The target is a cytochrome P460 domain-containing protein from Steroidobacter.

Target sequence: MLLGQSASSEGTPAAAAPTTDRVGFPKDYRTRFKVLGVIVKEQALRVSTVYGNEQAATVTSRDHLPFPEGSIILVEFSDALRDANNQVVRDANGALQRGEVDHIDVMKRGKGFGETYGENRSGEWEFTGYRLDGSYTTPPEKSAQCAACHRTAGPENDFVFRMRAAPARM

Starting binder, a minibinder of 83 residues: MVELRFTMRSFKEFKALIEAWKEYLKENGEDPGEEIAEIIVDLDGPFDPDEDGEGTADFIFEDEELAERFEKLAEEFMEEYRR

This is the structural model for those sequences.
Amino acid sequence: MLLGQSASSEGTPAAAAPTTDRVGFPKDYRTRFKVLGVIVKEQALRVSTVYGNEQAATVTSRDHLPFPEGSIILVEFSDALRDANNQVVRDANGALQRGEVDHIDVMKRGKGFGETYGENRSGEWEFTGYRLDGSYTTPPEKSAQCAACHRTAGPENDFVFRMRAAPARM
Amino acid sequence: MVELRFTMRSFKEFKALIEAWKEYLKENGEDPGEEIAEIIVDLDGPFDPDEDGEGTADFIFEDEELAERFEKLAEEFMEEYRR
Repeated sequence: MLLGQSASSEGTPAAAAPTTDRVGFPKDYRTRFKVLGVIVKEQALRVSTVYGNEQAATVTSRDHLPFPEGSIILVEFSDALRDANNQVVRDANGALQRGEVDHIDVMKRGKGFGETYGENRSGEWEFTGYRLDGSYTTPPEKSAQCAACHRTAGPENDFVFRMRAAPARM
Repeated sequence: MVELRFTMRSFKEFKALIEAWKEYLKENGEDPGEEIAEIIVDLDGPFDPDEDGEGTADFIFEDEELAERFEKLAEEFMEEYRR
């Protein structure tokens, strides 16, 4: 059966994706990377913190696009911090604070990256998700969804959401 | 910040919603590249680009008026798309 070999696993063939992890676990990202933004989700009681390495941090406006080769952008997904009575802890401005990290989603730009995503390709970005112990939440072979979603941000944004030149708008 | 959370019936529906939003912005003389909200897709099942699986999309807006416009558009879009 020639037509069925790659699609015969099951009912749902996996979308095309890299077979190796060229992103890499971003060791010590809290000290090595810059915070690019913080998103407080009041209804979900979660905090998302966006980090970028030095290369990514040079892009502060659309005029600086595309991101340099080697750029890494990561989102840290944390539960809101709670006290010993399981009550949320807020800072002086009333904002939720980071608690336990659930996982991180990481994207990395490299020459030739993304080629295996096919029609879902988001430029030269590849995507991986990790728990803090380095185990995968999204291994590279399951990252096609990430690429497909980021493709909707468009080449005009180098496929990155929230590329607004306005950290000061906060 | 305004959080809008939608259950998407498929990734195809999610993509179509984003395109509808971009078209809406263009029709109103706005730059879609400036007005994209952060999108977080959370799957409780297979939310695969090539598969019909439900997923959750969170849309985060700094501007309350922009969020209200998106919400109205999204609700109309989903009613039409799902017919």

Every structure and every outcome below was computed, not measured in a lab.

Following I18Q, the first candidate's binder–target complex showed much weaker predicted binding, so the starting design stayed the incumbent. Ile18, on the binder's first helix, had rested against target Thr152. With Gln there, the model no longer settled on a trustworthy placement. A likely reason is that a polar amide replaced a greasy side chain in a contact that relied on it.

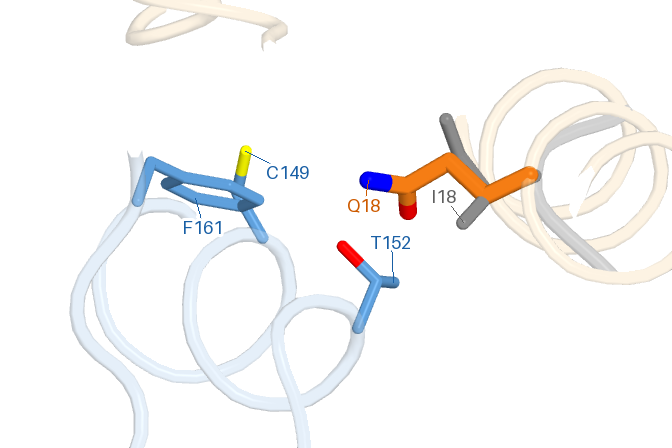
I18Q laid onto the earlier design's pose, with the old side chain in gray, the new one in orange and target residues Cys149, Thr152 and Phe161 in blue. Dashes in these pictures mark polar contacts in a single prediction; the text counts only contacts that most of the models share.

Swapped into the incumbent, A37S/I40A/I60S improved predicted binding, and the trio was carried forward. Ser37 lightly met target Arg62, Asn157 and Arg162, and Ala40 lightly met Ile39 and Arg162. Ser60 kept only a light touch on target Ile39, where Ile60 had packed. The binder's own Ile39 gained a backbone-to-backbone hydrogen bond with target Arg162, while Asp50 lost its contact with Ala15. Slimmer side chains may have let the backbones come closer, but the three swaps can't be separated.

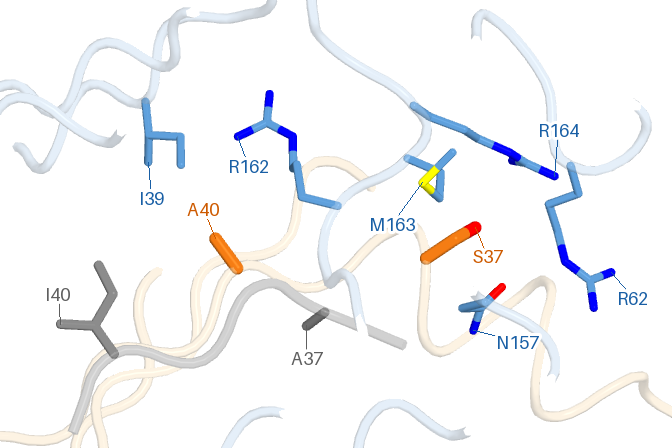
A37S and I40A, with the old binder laid onto the new pose, beside target residues Ile39, Arg62, Asn157, Arg162, Met163 and Arg164.

The next candidate changed the binder by M1E. What followed was a large predicted loss of binding, and the incumbent stood. Met1, at the start of the chain, had been packed against target Ile39; with Glu, no reliable pose came back. A charged carboxylate is probably a poor stand-in for a greasy side chain against isoleucine.

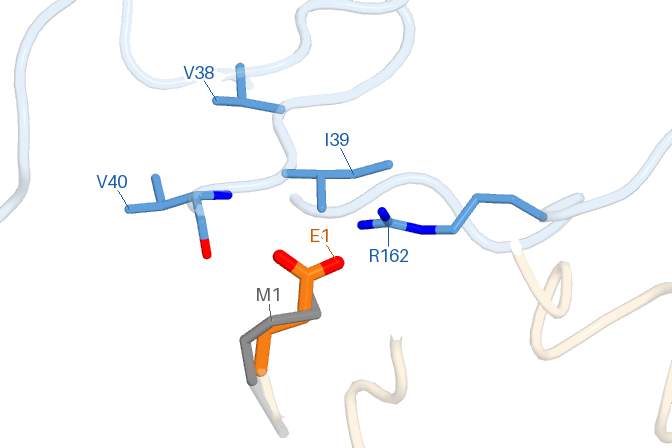
M1E laid onto the earlier design's pose, near target residues Val38, Ile39, Val40 and Arg162.

Following F47P/D50N, the modelled complex showed improved binding, and the candidate became the incumbent. Both positions are in a binder loop. Phe47 had packed against target Gln145, which Pro47 only grazed. Asp50 had held no steady contact, whereas Asn50 lightly met Thr12, Pro13, Ala14 and Ala15. Elsewhere, Ala40 and Glu62 now packed against Arg162. Neutral Asn may suit that stretch of small target residues better than charged Asp, though the pair was only tried together.

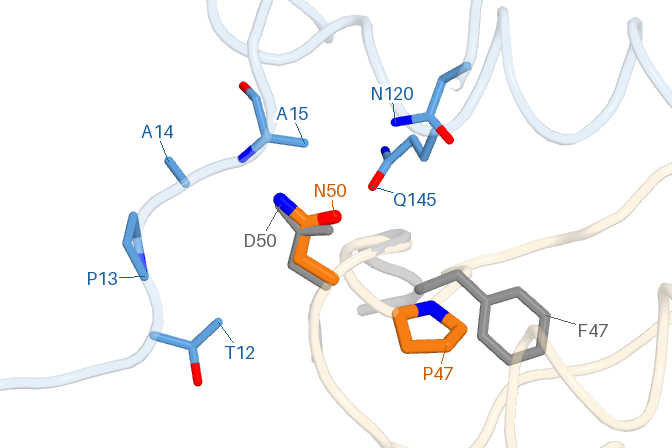
F47P and D50N, with target residues Thr12, Pro13, Ala14, Ala15, Asn120 and Gln145.

Swapped into the incumbent, E51K/S60P/E62K sharply impaired predicted binding and was dropped. Glu62 had packed against target Arg162, formed a salt bridge with it, and hydrogen-bonded through its side chain to the backbone of Ala166. Glu51 and Ser60 had made only light contacts, with Thr12 and with Ile39 and Lys41. No dependable pose remained. Lys62 would set like charges against each other at Arg162, a plausible part of the trouble, but the three swaps came together.

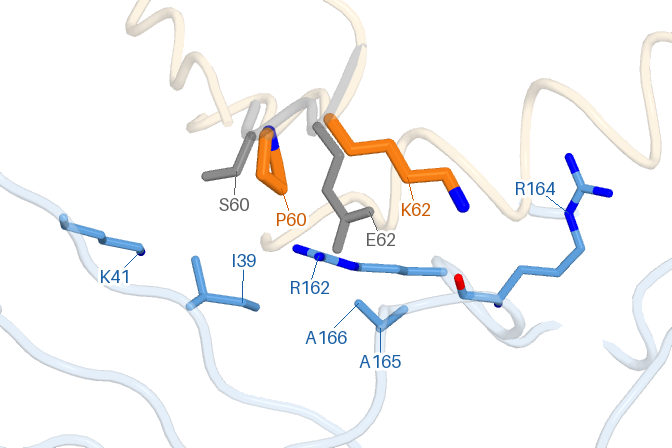
E62K and S60P laid onto the earlier design's pose, near target residues Ile39, Lys41, Arg162, Arg164, Ala165 and Ala166.

The next candidate changed the binder by F11M. What followed was a large predicted impairment, and the incumbent remained. Phe11, on the first helix, had packed against target Ala148 and Cys149, and the Met version gave no trustworthy placement. Both side chains are greasy, so lost hydrophobicity is not an obvious answer, and the contacts don't supply another.

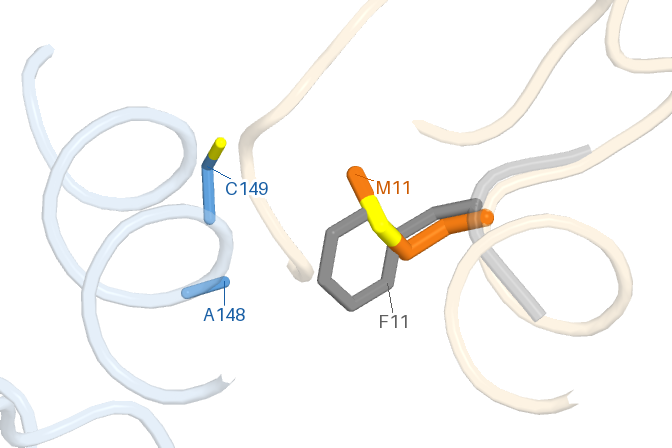
F11M laid onto the earlier design's pose, with target residues Ala148 and Cys149.

Following E38D/N50M, the complex showed badly impaired binding in the predictions, so neither swap was kept. Position 38 traded a light touch on target Arg162 for one on Met163. Met50 left the Thr12–Ala15 stretch that Asn50 had met and grazed Gln145 instead. Away from the swaps, Ala40 and Glu62 lost their packing on Arg162, and Glu62 its salt bridge. Losing that charge pairing probably hurt, whichever swap caused it.

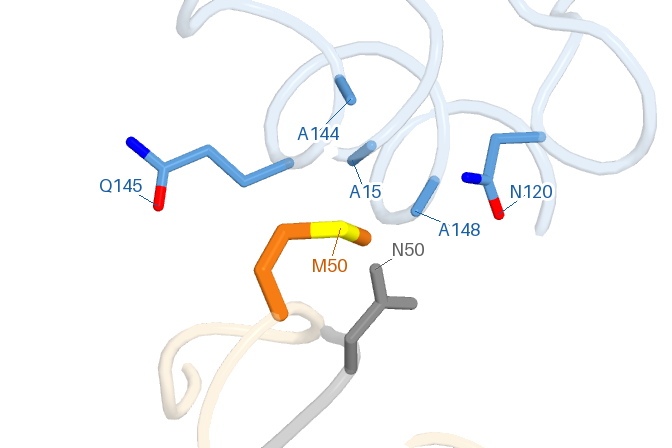
N50M, with the old binder laid onto the new pose, near target residues Ala15, Asn120, Ala144, Gln145 and Ala148.

Swapped into the incumbent, P49V greatly impaired predicted binding, and the incumbent held. Pro49, in the loop, had packed against target Ala15, Ala144, Gln145 and Ala148. With Val, the model found no pose it could trust. Valine is nonpolar too, so the difference may lie in proline's rigid ring, which helps fix a loop's shape.

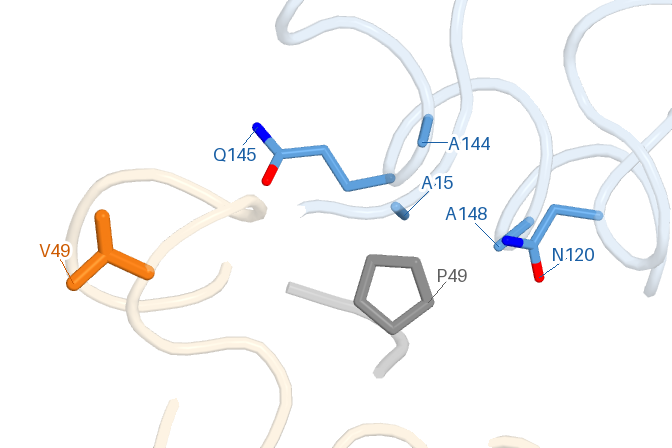
P49V laid onto the earlier design's pose, among target residues Ala15, Asn120, Ala144, Gln145 and Ala148.

The next candidate changed the binder by G33W. What followed was a plain predicted impairment, and Gly33 stayed. Its backbone had hydrogen-bonded to target Asn157. Trp33 instead packed broadly over Arg62, Leu65, Asn157 and Arg162, and the binder shifted. Lys22 gained a salt bridge with Glu156, but Glu34 lost its own with Arg62, Ile36 its packing on Ala153, and the binder's Ile39 its backbone bond with Arg162. So large a side chain probably forced the shift, and the new contacts didn't make up for the old.

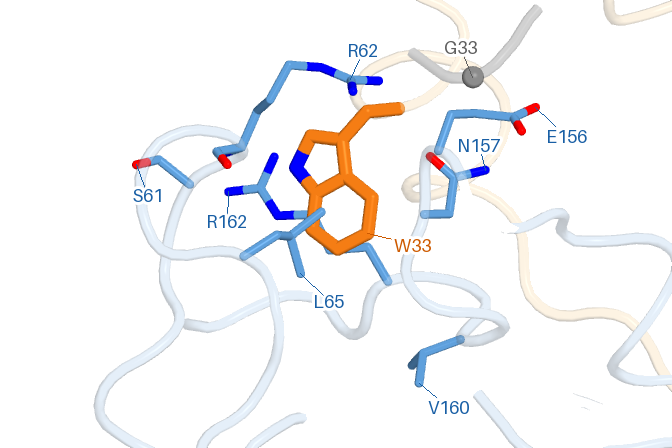
G33W, with target residues Ser61, Arg62, Leu65, Glu156, Asn157, Val160 and Arg162.

Following M1Y/P49T, the complex showed much poorer predicted binding, and the incumbent was unchanged. Met1 had by now been packing against target Arg162, and Pro49 against Ala15, Ala144, Gln145 and Ala148. Neither replacement had a reliable pose to read. Thr49, like Val49 before it, lacks proline's ring, which may matter here, but Tyr1 could equally be to blame.

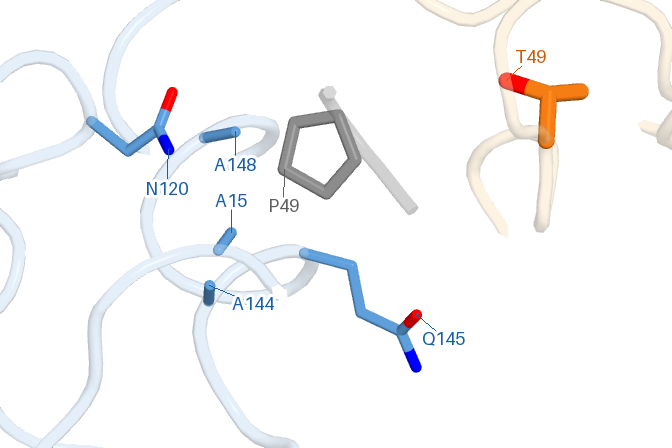
P49T laid onto the earlier design's pose, with target residues Ala15, Asn120, Ala144, Gln145 and Ala148.

Swapped into the incumbent, I39E/P47G caused a large predicted loss of binding and went no further. The binder's Ile39 had been joined to target Arg162 backbone to backbone, while Pro47 only grazed Gln145. No credible pose survived. Since neither side chain had been doing much at the interface, the contacts don't explain the size of the drop.

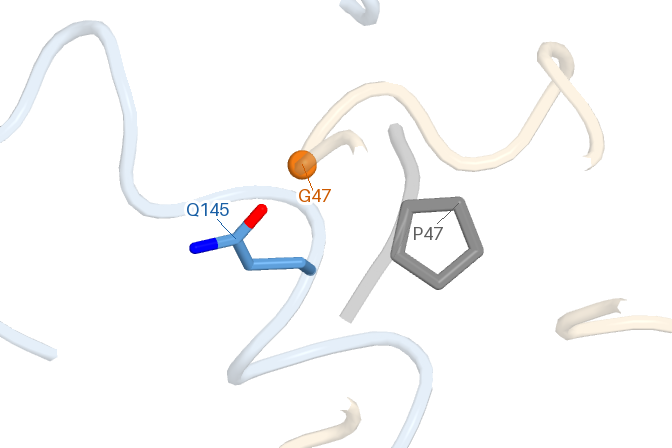
P47G laid onto the earlier design's pose, with target residue Gln145.

The next candidate changed the binder by S37E/E51H. What followed was a steep predicted impairment, so the incumbent stayed. Ser37 had lightly met target Arg62, Asn157, Arg162 and Met163, and Glu51 had grazed Thr12. The model offered no firm placement afterwards. An acid near two arginines sounds attractive, so charge alone doesn't account for this; Glu's extra bulk at 37 might.

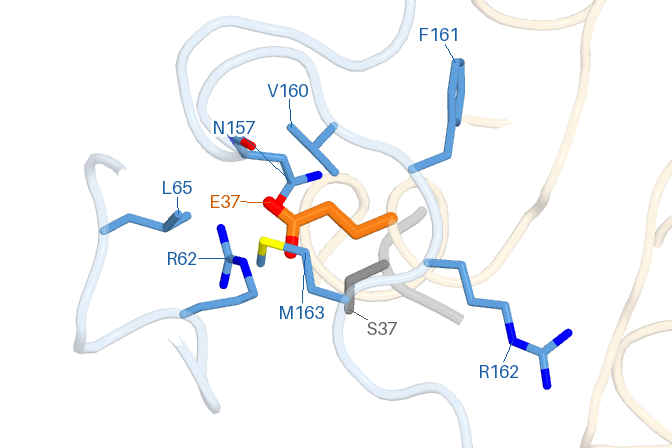
S37E laid onto the earlier design's pose, near target residues Arg62, Leu65, Asn157, Val160, Phe161, Arg162 and Met163.

Following F11M/K15E/M78I, the complex showed improved predicted binding, and all three swaps were carried forward. Met11 packed against target Gln145 and Ala148, where Phe11 had used Ala148 and Cys149. Glu15 packed against Thr152, which Lys15 had only grazed. Position 78 had no steady contact before or after. Glu3 also gained a side-chain hydrogen bond to the backbone of Ala44. F11M alone had failed on this same incumbent, so the gain depended on its company, though which partner mattered isn't shown.

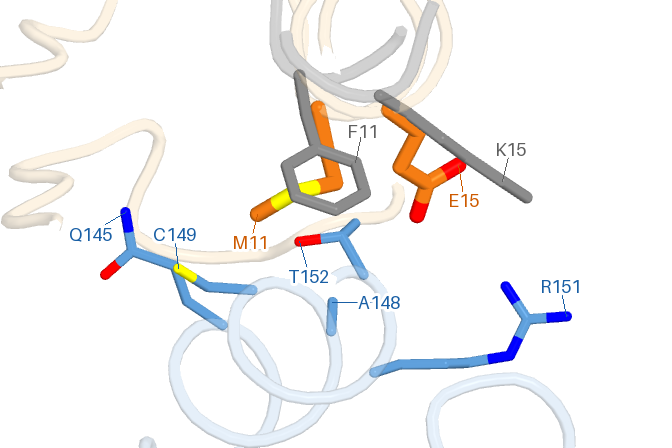
F11M and K15E, with target residues Gln145, Ala148, Cys149, Arg151 and Thr152.

Swapped into the incumbent, E15K/A40I strongly impaired predicted binding and was set aside. Glu15 had packed against target Thr152, and Ala40 had lightly met Ile39 and Arg162; no trustworthy pose replaced them. Lys15 returns a positive charge next door to target Arg151, a likely handicap, but Ile40's share is unknown.

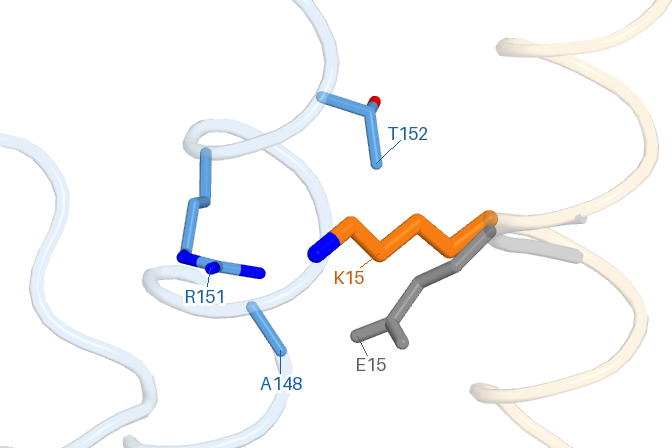
E15K laid onto the earlier design's pose, with target residues Ala148, Arg151 and Thr152.

The next candidate changed the binder by F14H/D31A/E62V. What followed was a large predicted impairment, and the incumbent stood. Phe14 had packed against target Cys149 and Thr152, Asp31 had grazed Arg62, and Glu62 had both packed against Arg162 and formed a salt bridge with it. The model lost its confident placement. Removing two acids that faced arginines probably cost something, but the swaps can't be ranked.

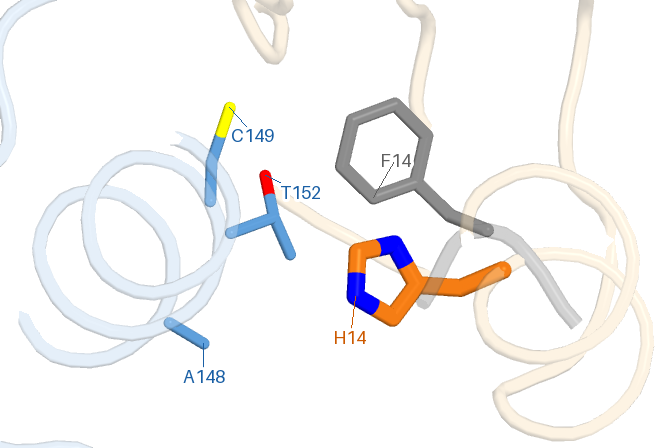
F14H laid onto the earlier design's pose, with target residues Ala148, Cys149 and Thr152.

Following R5L, the complex showed improved predicted binding, and this single swap made a new incumbent. Arg5, on the first strand, had no steady contact, while Leu5 packed against target Gln43. Nearby, Glu3 added a backbone hydrogen bond to Gln43 and Asp58 packed against Lys41. The price was Met1's packing on Ile39, Glu34's salt bridge with Arg62 and Asp48's contact with Ala15. An uncharged side chain probably settles against Gln43 more easily than arginine.

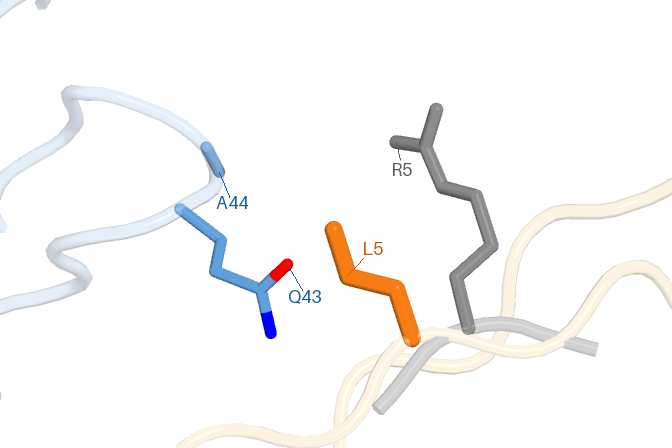
R5L, with target residues Gln43 and Ala44.

Swapped into the incumbent, S37A/A40I/P47F greatly impaired predicted binding and was rejected. Position 37 gave up packing on target Arg62 for Met163, plus backbone-to-backbone bonds with Arg162 and Met163. Ile40 kept Ile39 and added Arg162; Phe47 still only grazed Gln145. Asp31 and Glu38 even gained salt bridges, with Arg62 and Arg164. Against that, Asp48 lost its hold on Ala14 and Ala15, and Pro49 its packing on Ala148. Those loop losses may have outweighed the gains, but the contacts don't settle it.

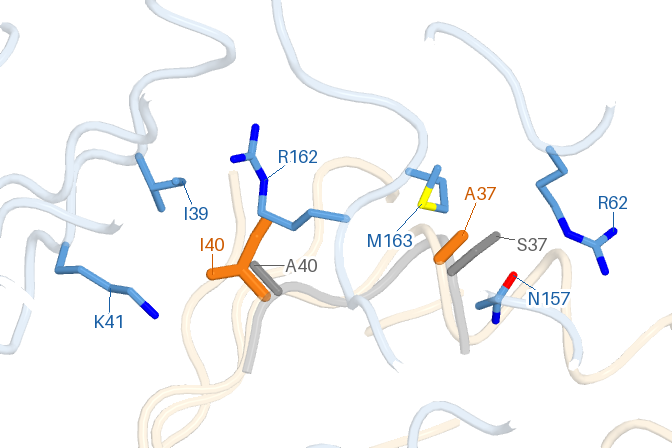
S37A and A40I, with target residues Ile39, Lys41, Arg62, Asn157, Arg162 and Met163.

The next candidate changed the binder by E15Q. What followed was no real change in predicted binding, so the incumbent kept Glu15. That residue had formed a salt bridge with target Arg151 and packed against Thr152. Gln15 kept the packing and swapped the salt bridge for a side-chain hydrogen bond to the backbone of Ala148, a trade that may roughly balance.

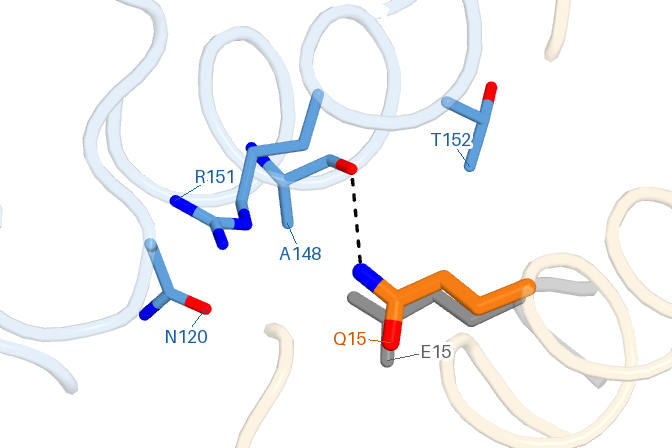
E15Q, with target residues Asn120, Ala148, Arg151 and Thr152.

The best design overall was therefore the R5L candidate, predicted to bind far better than the starting design.

Final binder: MVELLFTMRSMKEFEALIEAWKEYLKENGEDPGEEISEIAVDLDGPPDPNEDGEGTADFSFEDEELAERFEKLAEEFIEEYRR

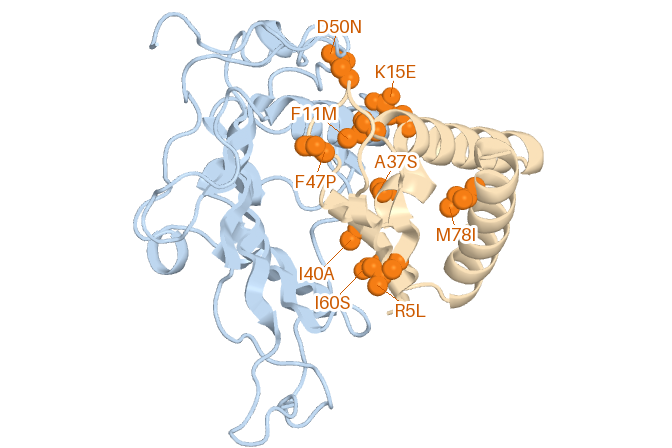
The whole final complex, with the target in pale blue, the binder in pale orange and the side chains that differ from the start as orange spheres.

As for what this target wants, the predictions favor a greasy face on the first helix: Met11, Phe14 and Ile18 against target Gln145 to Thr152. Gln at 18 failed by itself, and Met11 worked only with its partner swaps. Position 15 accepted Glu or Gln equally; Lys looks worse, though it was never tested alone against them. On the first strand, keep Met1 rather than Glu, Glu3 for Lys41 and the backbone of residues 42 to 44, and an uncharged Leu5 on Gln43.

In the loop, hold on to Pro49, since Val alone failed and Thr failed in company. Asn50 suits the Thr12–Ala15 stretch, with Pro47 beside it. Keep Gly33 small, as Trp cost binding there. Ser37 and Ala40 also look best left small, though bulkier choices were only tried in combinations. Acids belong opposite the target's basic residues: Asp42 and Asp58 at Lys41, Glu62 at Arg162. Avoid putting Lys or Val at 62, with the caveat that both failed alongside other swaps.